User: Here are a target and a designed 93-residue minibinder.

Target, a MarR-type helix-turn-helix protein from Lentilactobacillus: MKNDQLGPLIKAVNTLFERELDNQLSAANDVPYLTGTQARLLGYLLTHEDTVVYQRDLENIFYLSRPTINGLVKRLRENHFITVLPSPEDKRFKQVQLTQKTREQMQAHQKDFETLFAQIEERMTQGMSQSDVQKFRELLELSVRNLQK

Starting binder: SEVEYLAEEFMEYLDEFLRRFQKAMKKGNPDKAQKLMTRLTERFEQFLEEVKEEGDDGEDDKELVALVIKDYNQVMRKAQRNYKRLLKRQRNQ

Predicted structure:
Amino acid sequence: MKNDQLGPLIKAVNTLFERELDNQLSAANDVPYLTGTQARLLGYLLTHEDTVVYQRDLENIFYLSRPTINGLVKRLRENHFITVLPSPEDKRFKQVQLTQKTREQMQAHQKDFETLFAQIEERMTQGMSQSDVQKFRELLELSVRNLQK
Amino acid sequence: SEVEYLAEEFMEYLDEFLRRFQKAMKKGNPDKAQKLMTRLTERFEQFLEEVKEEGDDGEDDKELVALVIKDYNQVMRKAQRNYKRLLKRQRNQ
Repeated sequence: MKNDQLGPLIKAVNTLFERELDNQLSAANDVPYLTGTQARLLGYLLTHEDTVVYQRDLENIFYLSRPTINGLVKRLRENHFITVLPSPEDKRFKQVQLTQKTREQMQAHQKDFETLFAQIEERMTQGMSQSDVQKFRELLELSVRNLQK
Repeated sequence: SEVEYLAEEFMEYLDEFLRRFQKAMKKGNPDKAQKLMTRLTERFEQFLEEVKEEGDDGEDDKELVALVIKDYNQVMRKAQRNYKRLLKRQRNQ
């Protein structure tokens, strides 16, 4: 018997998790309609406002290619969700920040997002002990680091 | 590349759809919302045909097309769910 392949299981879990999250967020009519990819990037910026986030670093943060990140940033800027500025530390590099309007909109719903995320995780880990969940997290984190360069 | 141009054009269309669809939903206009969804589907099918004609020039193009497809599917699923909820609310009034 050949071993089971982890890749299809990882993709299935990710797909089902994202689908459930999107289904739950679609019930919130106060949130601007965003693609899932846009929401992830804006959410990252909201939680990292105390640091300088460079456009070039988004590739590793989101595991997306440079052309994909460039297109995403361009559209978010054009739609007034973010600003792109020369970095205060080195003007050759571009930093990315939320617009004030986007920050305020997202902060108004941040608690709801965190609650939904936790509820989906609780369902996903049903039948796992606390130690199994902790081990699962550690192994996932290790796998991410192994695939990063 | 031509795939990058095609994807950017479609993603701009998708952004405009989101704005118009949300406005139609706030105004309780299901006919407008349905029309917008139909047009989005037609534009997406055109995008897929255009990308097929250009061929796959590399891994970056494959990644970009997969992202466009993923985003389109998520947007349409959300749109259809909200549209159904609007129809149900108006039927109950």

How does the binder sit?

Expert: It uses its first and third helices. The first runs from the target's Lys74 and Arg75 to a loop carrying Tyr33 and Leu34. The third lies along the target's Thr35 to Thr37, reaching Ser65 and Thr68 on one side and the helix bearing Glu18 and Asn23 on the other. All structures and outcomes here are computed, with no experimental check.

User: The first candidate changes the binder's Glu8 to Gln and Leu67 to Pro. Glu8 forms salt bridges with the target's Lys74 and Arg75, and Leu67 rests on its Thr37. Tell me what this does to affinity.

Expert: Lowers it, by prediction, and no reliable pose emerges. Glutamine lacks the charge for salt bridges, and proline tends to break helices, so either could be responsible.

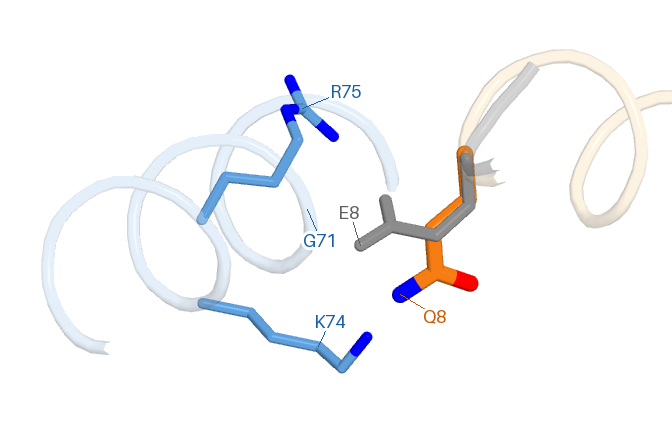
Binder Glu8 to Gln near target Lys74 and Arg75, with the old side chain gray, the new one orange and target residues blue. Here and below, any dashes link polar atoms that lie close in one sampled model; the discussion ignores those that don't recur across predictions.

User: The binder's Leu18 packs against the target's Tyr33 and Leu34. Could Leu18 to Val cost it some grip?

Expert: Yes, the predicted grip loosens, leaving the placement uncertain. Valine is shorter and less suited to helices, so it may fail to reach that hydrophobic patch.

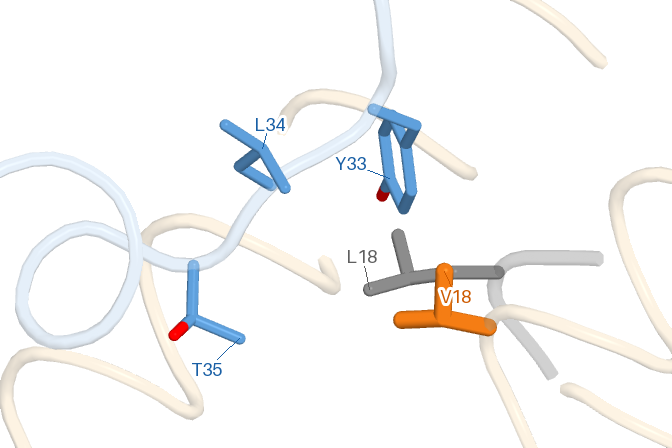
Binder Leu18 to Val beside target Tyr33, Leu34 and Thr35.

User: The binder's Glu12 pairs with the target's Lys74 but lies near its like-charged Glu78, while Asp71 hydrogen-bonds to the target's Thr35 and Thr37. Does Glu12 to Gly with Asp71 to Phe bind worse than the running best?

Expert: Yes, it is predicted to bind worse, with no dependable docking. Glycine removes a charge and can loosen a helix, while phenylalanine cannot hydrogen-bond to the threonines as aspartate does. Their effects cannot be separated.

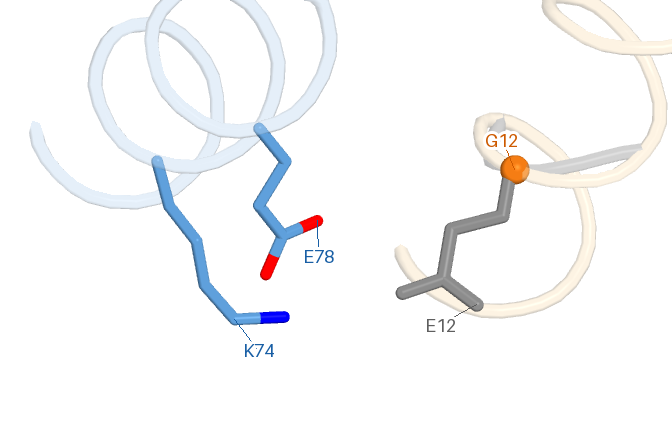
Binder Glu12 to Gly near target Lys74 and Glu78.

User: The binder's Gln22 leans on the target's Tyr33, and Asp60 grazes the target's Ser65 and Pro67. Do Gln22 to Leu and Asp60 to Ile make a weaker or stronger partner?

Expert: Weaker, the prediction suggests, and the arrangement is unresolved. Both changes put greasy side chains in place of polar ones, which may suit these edges poorly, though neither is isolated.

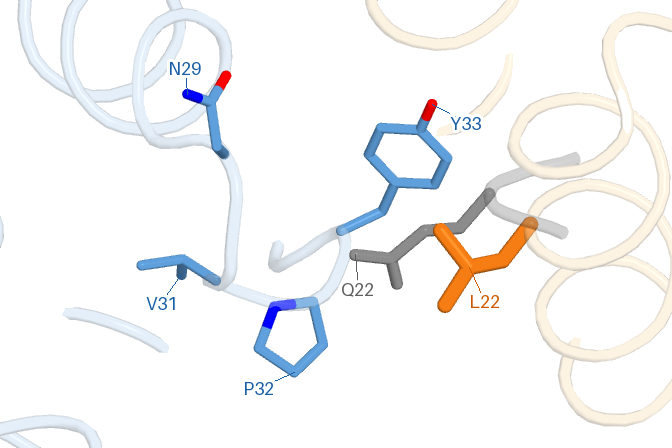
Binder Gln22 to Leu beside target Val31, Pro32 and Tyr33.

User: Tell me what Gln22 to Glu alone does to affinity, at that same contact with the target's Tyr33.

Expert: Lowers the predicted affinity, with no trustworthy complex. The shape hardly changes, so the added charge or the lost amide hydrogen-bond donor is the likely cause.

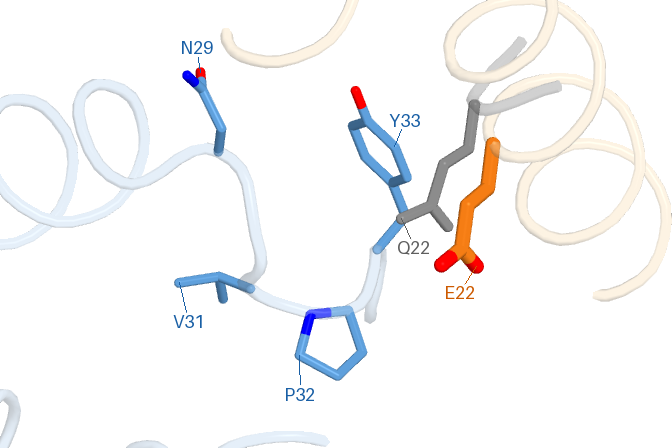
Binder Gln22 to Glu beside target Val31, Pro32 and Tyr33.

User: The binder's Lys70 forms a salt bridge with the target's Glu18, close to its positive Arg40. Could Lys70 to Tyr cost some grip, together with Leu18 to Asn at the target's Tyr33 and Leu34?

Expert: Yes, the modelled grip loosens, and the binder finds no settled position. Since valine also fares poorly at 18, losing that leucine may be explanation enough. The tyrosine's own effect is unknown.

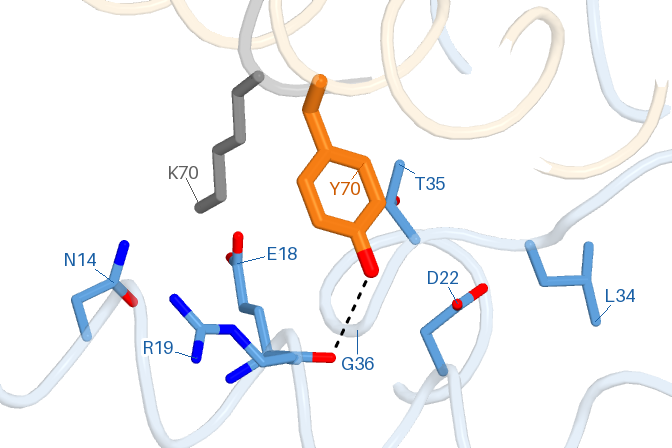
Binder Lys70 to Tyr near target Glu18, Arg19 and Asp22.

User: Is the binder worse than the running best after Lys70 to His alone, again between the target's Glu18 and Arg40?

Expert: No, it is predicted to bind better, and becomes the running best. His70 hydrogen-bonds to the target's Glu18. Being mostly uncharged, it probably keeps that partner while escaping repulsion from Arg40. Elsewhere, the binder's Lys26 reaches the backbone of the target's Asn29, and Glu12 loses its salt bridge.

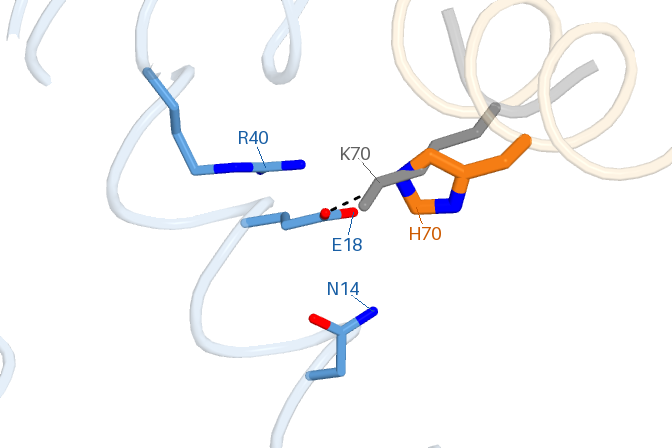
Binder Lys70 to His near target Asn14, Glu18 and Arg40.

User: In this design, the binder's Leu67 only brushes the target's Thr37 and Thr68. Lys78 lies against the target's Asp22 and hydrogen-bonds to its Leu34 backbone. Is the variant with Leu67 to Tyr and Lys78 to Gln weaker or stronger?

Expert: Stronger, it appears from the prediction, and both changes carry forward. Tyr67 packs against both threonines and hydrogen-bonds to the target's Arg75, while Gln78 makes only glancing contact. The larger ring plausibly fills space that leucine leaves open, but the credit belongs to the pair.

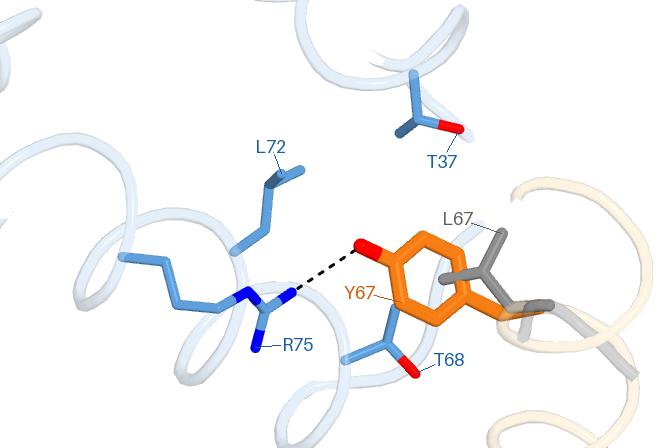
Binder Leu67 to Tyr among target Thr37, Thr68, Leu72 and Arg75.

User: The binder's Gln22 now hydrogen-bonds to the backbone of the target's Val31 and Tyr33, and packs against Pro32 and Tyr33. Tell me what Gln22 to Met does to affinity.

Expert: Lowers it sharply in the prediction, leaving no credible pose. Methionine has similar reach but no amide, suggesting that packing alone cannot hold this loop.

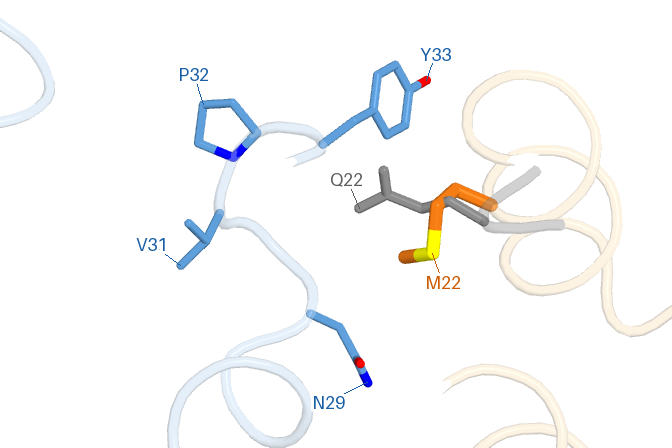
Binder Gln22 to Met beside target Val31, Pro32 and Tyr33.

User: Could Glu8 to Ser with Leu64 to His cost the binder some grip? Glu8 still pairs with the target's Lys74 and Arg75, and the binder's Leu64 rests on the target's Thr68.

Expert: Yes, the computed grip loosens greatly, and the docking becomes doubtful. Serine gives up the salt bridges, as glutamine does, while histidine makes a hydrophobic contact more polar. Either might account for it.

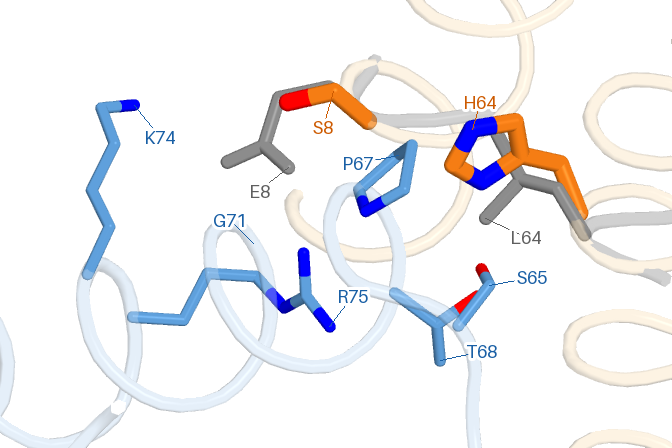
Binder Glu8 to Ser and Leu64 to His near target Thr68, Lys74 and Arg75.

User: Is the binder worse than the running best after Gln22 to Val, where glutamine bonds to the target's loop backbone?

Expert: Yes, it is predicted to bind far worse, without a clear placement. Valine is short and branched, and its side chain offers the backbone no hydrogen bond.

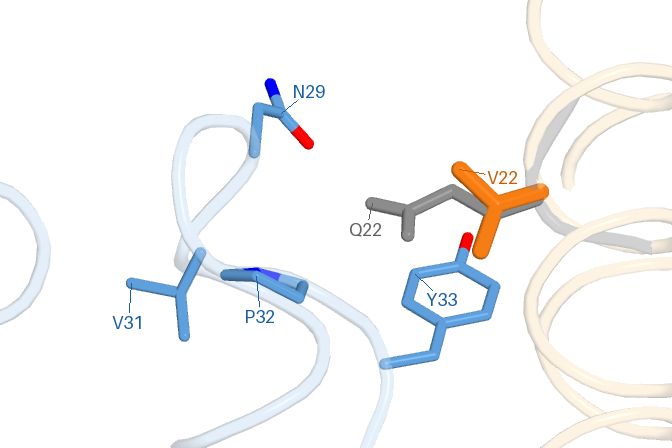
Binder Gln22 to Val beside target Val31, Pro32 and Tyr33.

User: And Gln22 to Glu on the current running best, at those same backbone contacts: a weaker or stronger partner?

Expert: Much weaker, by prediction, again with no reliable geometry. Glutamate cannot donate hydrogen bonds and would repel backbone carbonyl oxygens. Every replacement at 22 lacks glutamine's donor, which may be their shared problem.

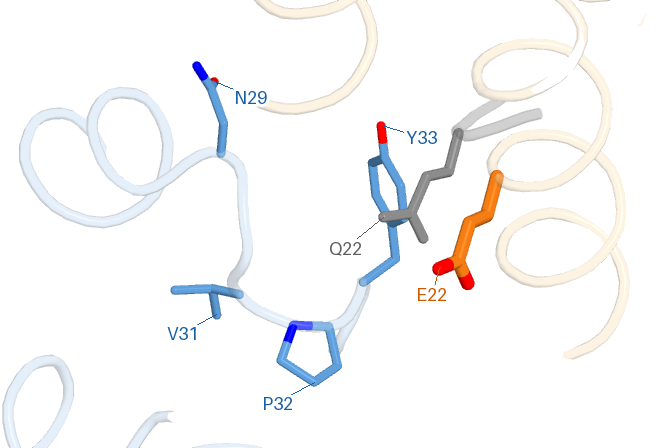
Binder Gln22 to Glu near target Asn29, Val31 and Tyr33.

User: The binder's Glu63 hydrogen-bonds to the target's Ser65 and Thr68, and Tyr67 contacts its Thr37, Thr68 and Arg75. Tell me what Glu63 to Thr with Tyr67 to Pro does to affinity.

Expert: Lowers predicted affinity by a wide margin, and no convincing complex forms. Proline removes the ring and probably distorts the third helix, though the shorter threonine may also miss glutamate's partners.

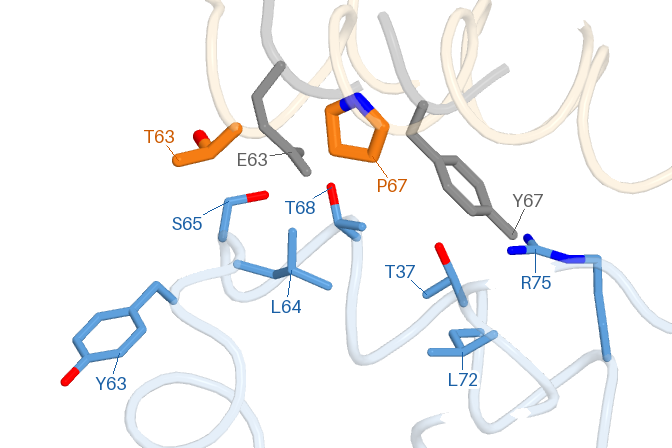
Binder Glu63 to Thr and Tyr67 to Pro near target Thr37, Ser65, Thr68 and Arg75.

User: The binder's Met11 lies against the target's Arg75. Could Met11 to Ala cost some grip?

Expert: Yes, the expected grip loosens severely, leaving the pose undetermined. Arginine's long stem offers a packing surface that alanine is probably too small to cover. Methionine may also support the binder's own fold.

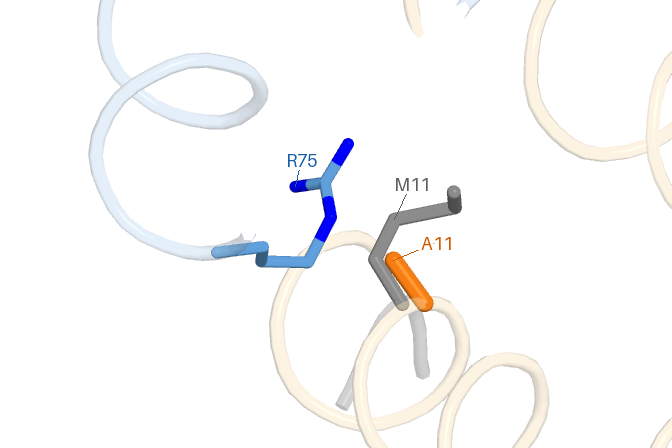
Binder Met11 to Ala beside target Arg75.

User: The binder's Asp71 hydrogen-bonds to the target's Thr35 and Thr37 and packs against Thr35. Does Asp71 to Glu bind worse than the running best?

Expert: No, it is predicted to bind better, and the change is kept. Glu71 bonds to the same threonines, perhaps at a more comfortable reach, and glutamate generally suits helices better. The binder's Tyr67 gains contact with the target's Leu64 but loses its bond to Arg75, while the binder's Arg85 bonds to the target's Ser26 backbone.

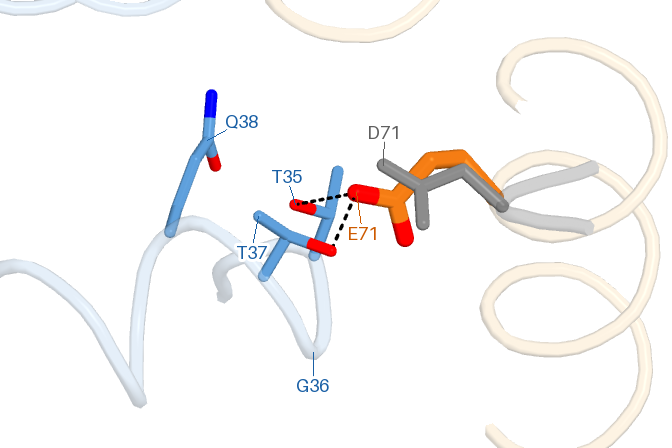
Binder Asp71 to Glu beside target Thr35, Gly36 and Thr37.

User: The binder's Met11 touches the target's Arg75, and Asn82 hydrogen-bonds to the target's Tyr33. Do Met11 to Leu and Asn82 to His make a weaker or stronger partner?

Expert: Stronger, according to the prediction, so this becomes the running best. Leu11 still packs against Arg75, supplying bulk that alanine lacks. His82 loses the hydrogen bond and just skims the target's Ser26, while the binder's Gln78 settles against the target's Asp22. These contacts do not clearly explain the gain, and neither change is tested alone.

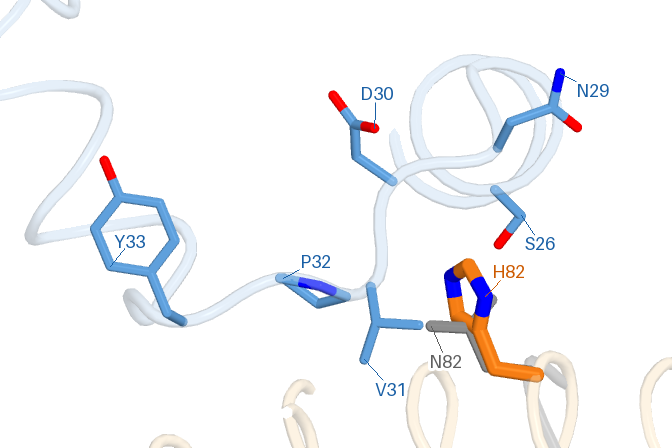
Binder Asn82 to His near target Ser26, Pro32 and Tyr33.

User: The binder's Leu64 packs against the target's Thr68. Tell me what Leu64 to Tyr does to affinity.

Expert: Leaves it about unchanged in the prediction, so leucine stays. Tyr64 packs against the target's Pro67 and Thr68 and hydrogen-bonds to Arg75, but the binder's Glu8 loses its salt bridge to that arginine. The gains and losses may cancel.

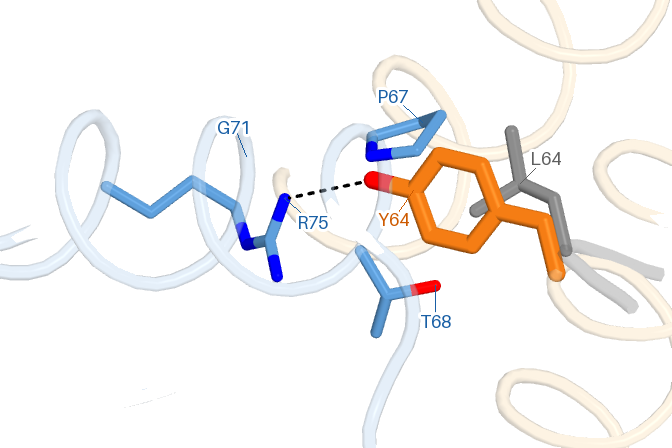
Binder Leu64 to Tyr near target Pro67, Thr68 and Arg75.

User: Which design is best overall?

Expert: The one carrying Leu11, Tyr67, His70, Glu71, Gln78 and His82. It is predicted to bind far better than the start, with a confidently modelled interface.

Its sequence: SEVEYLAEEFLEYLDEFLRRFQKAMKKGNPDKAQKLMTRLTERFEQFLEEVKEEGDDGEDDKELVAYVIHEYNQVMRQAQRHYKRLLKRQRNQ

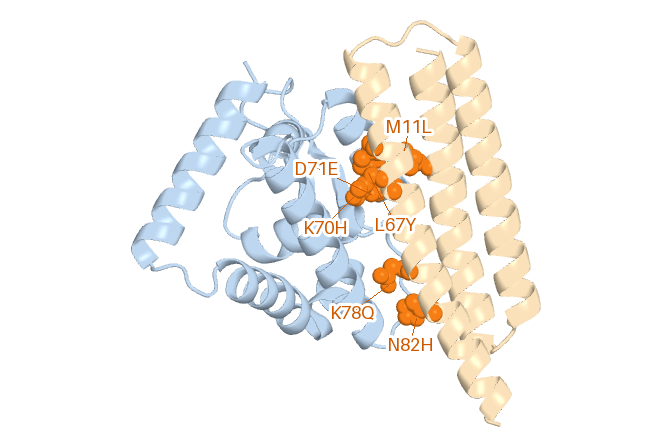
The final complex, with the target pale blue, the binder pale orange and side chains that differ from the start as orange spheres.

User: What does this target want from a binder?

Expert: On the binder's first helix, the predictions favor glutamine at 22 for the target's loop backbone, leucine at 18 against Tyr33 and Leu34, and a sizeable hydrophobic side chain at 11 against Arg75. Glutamates at 8 and 12 complement the target's Lys74 and Arg75, although they are only changed alongside other residues.

On the third helix, they favor histidine over lysine at 70, between the target's Glu18 and Arg40, and glutamate over aspartate at 71, facing Thr35 and Thr37. Tyrosine at 67 covers the target's Thr37, Leu64 and Thr68, with its benefit seen only in a pair. Binder position 64 accepts leucine or tyrosine.

The predictions argue against losing the amide at 22, shrinking 11 or 18 and, less directly, putting proline at 67.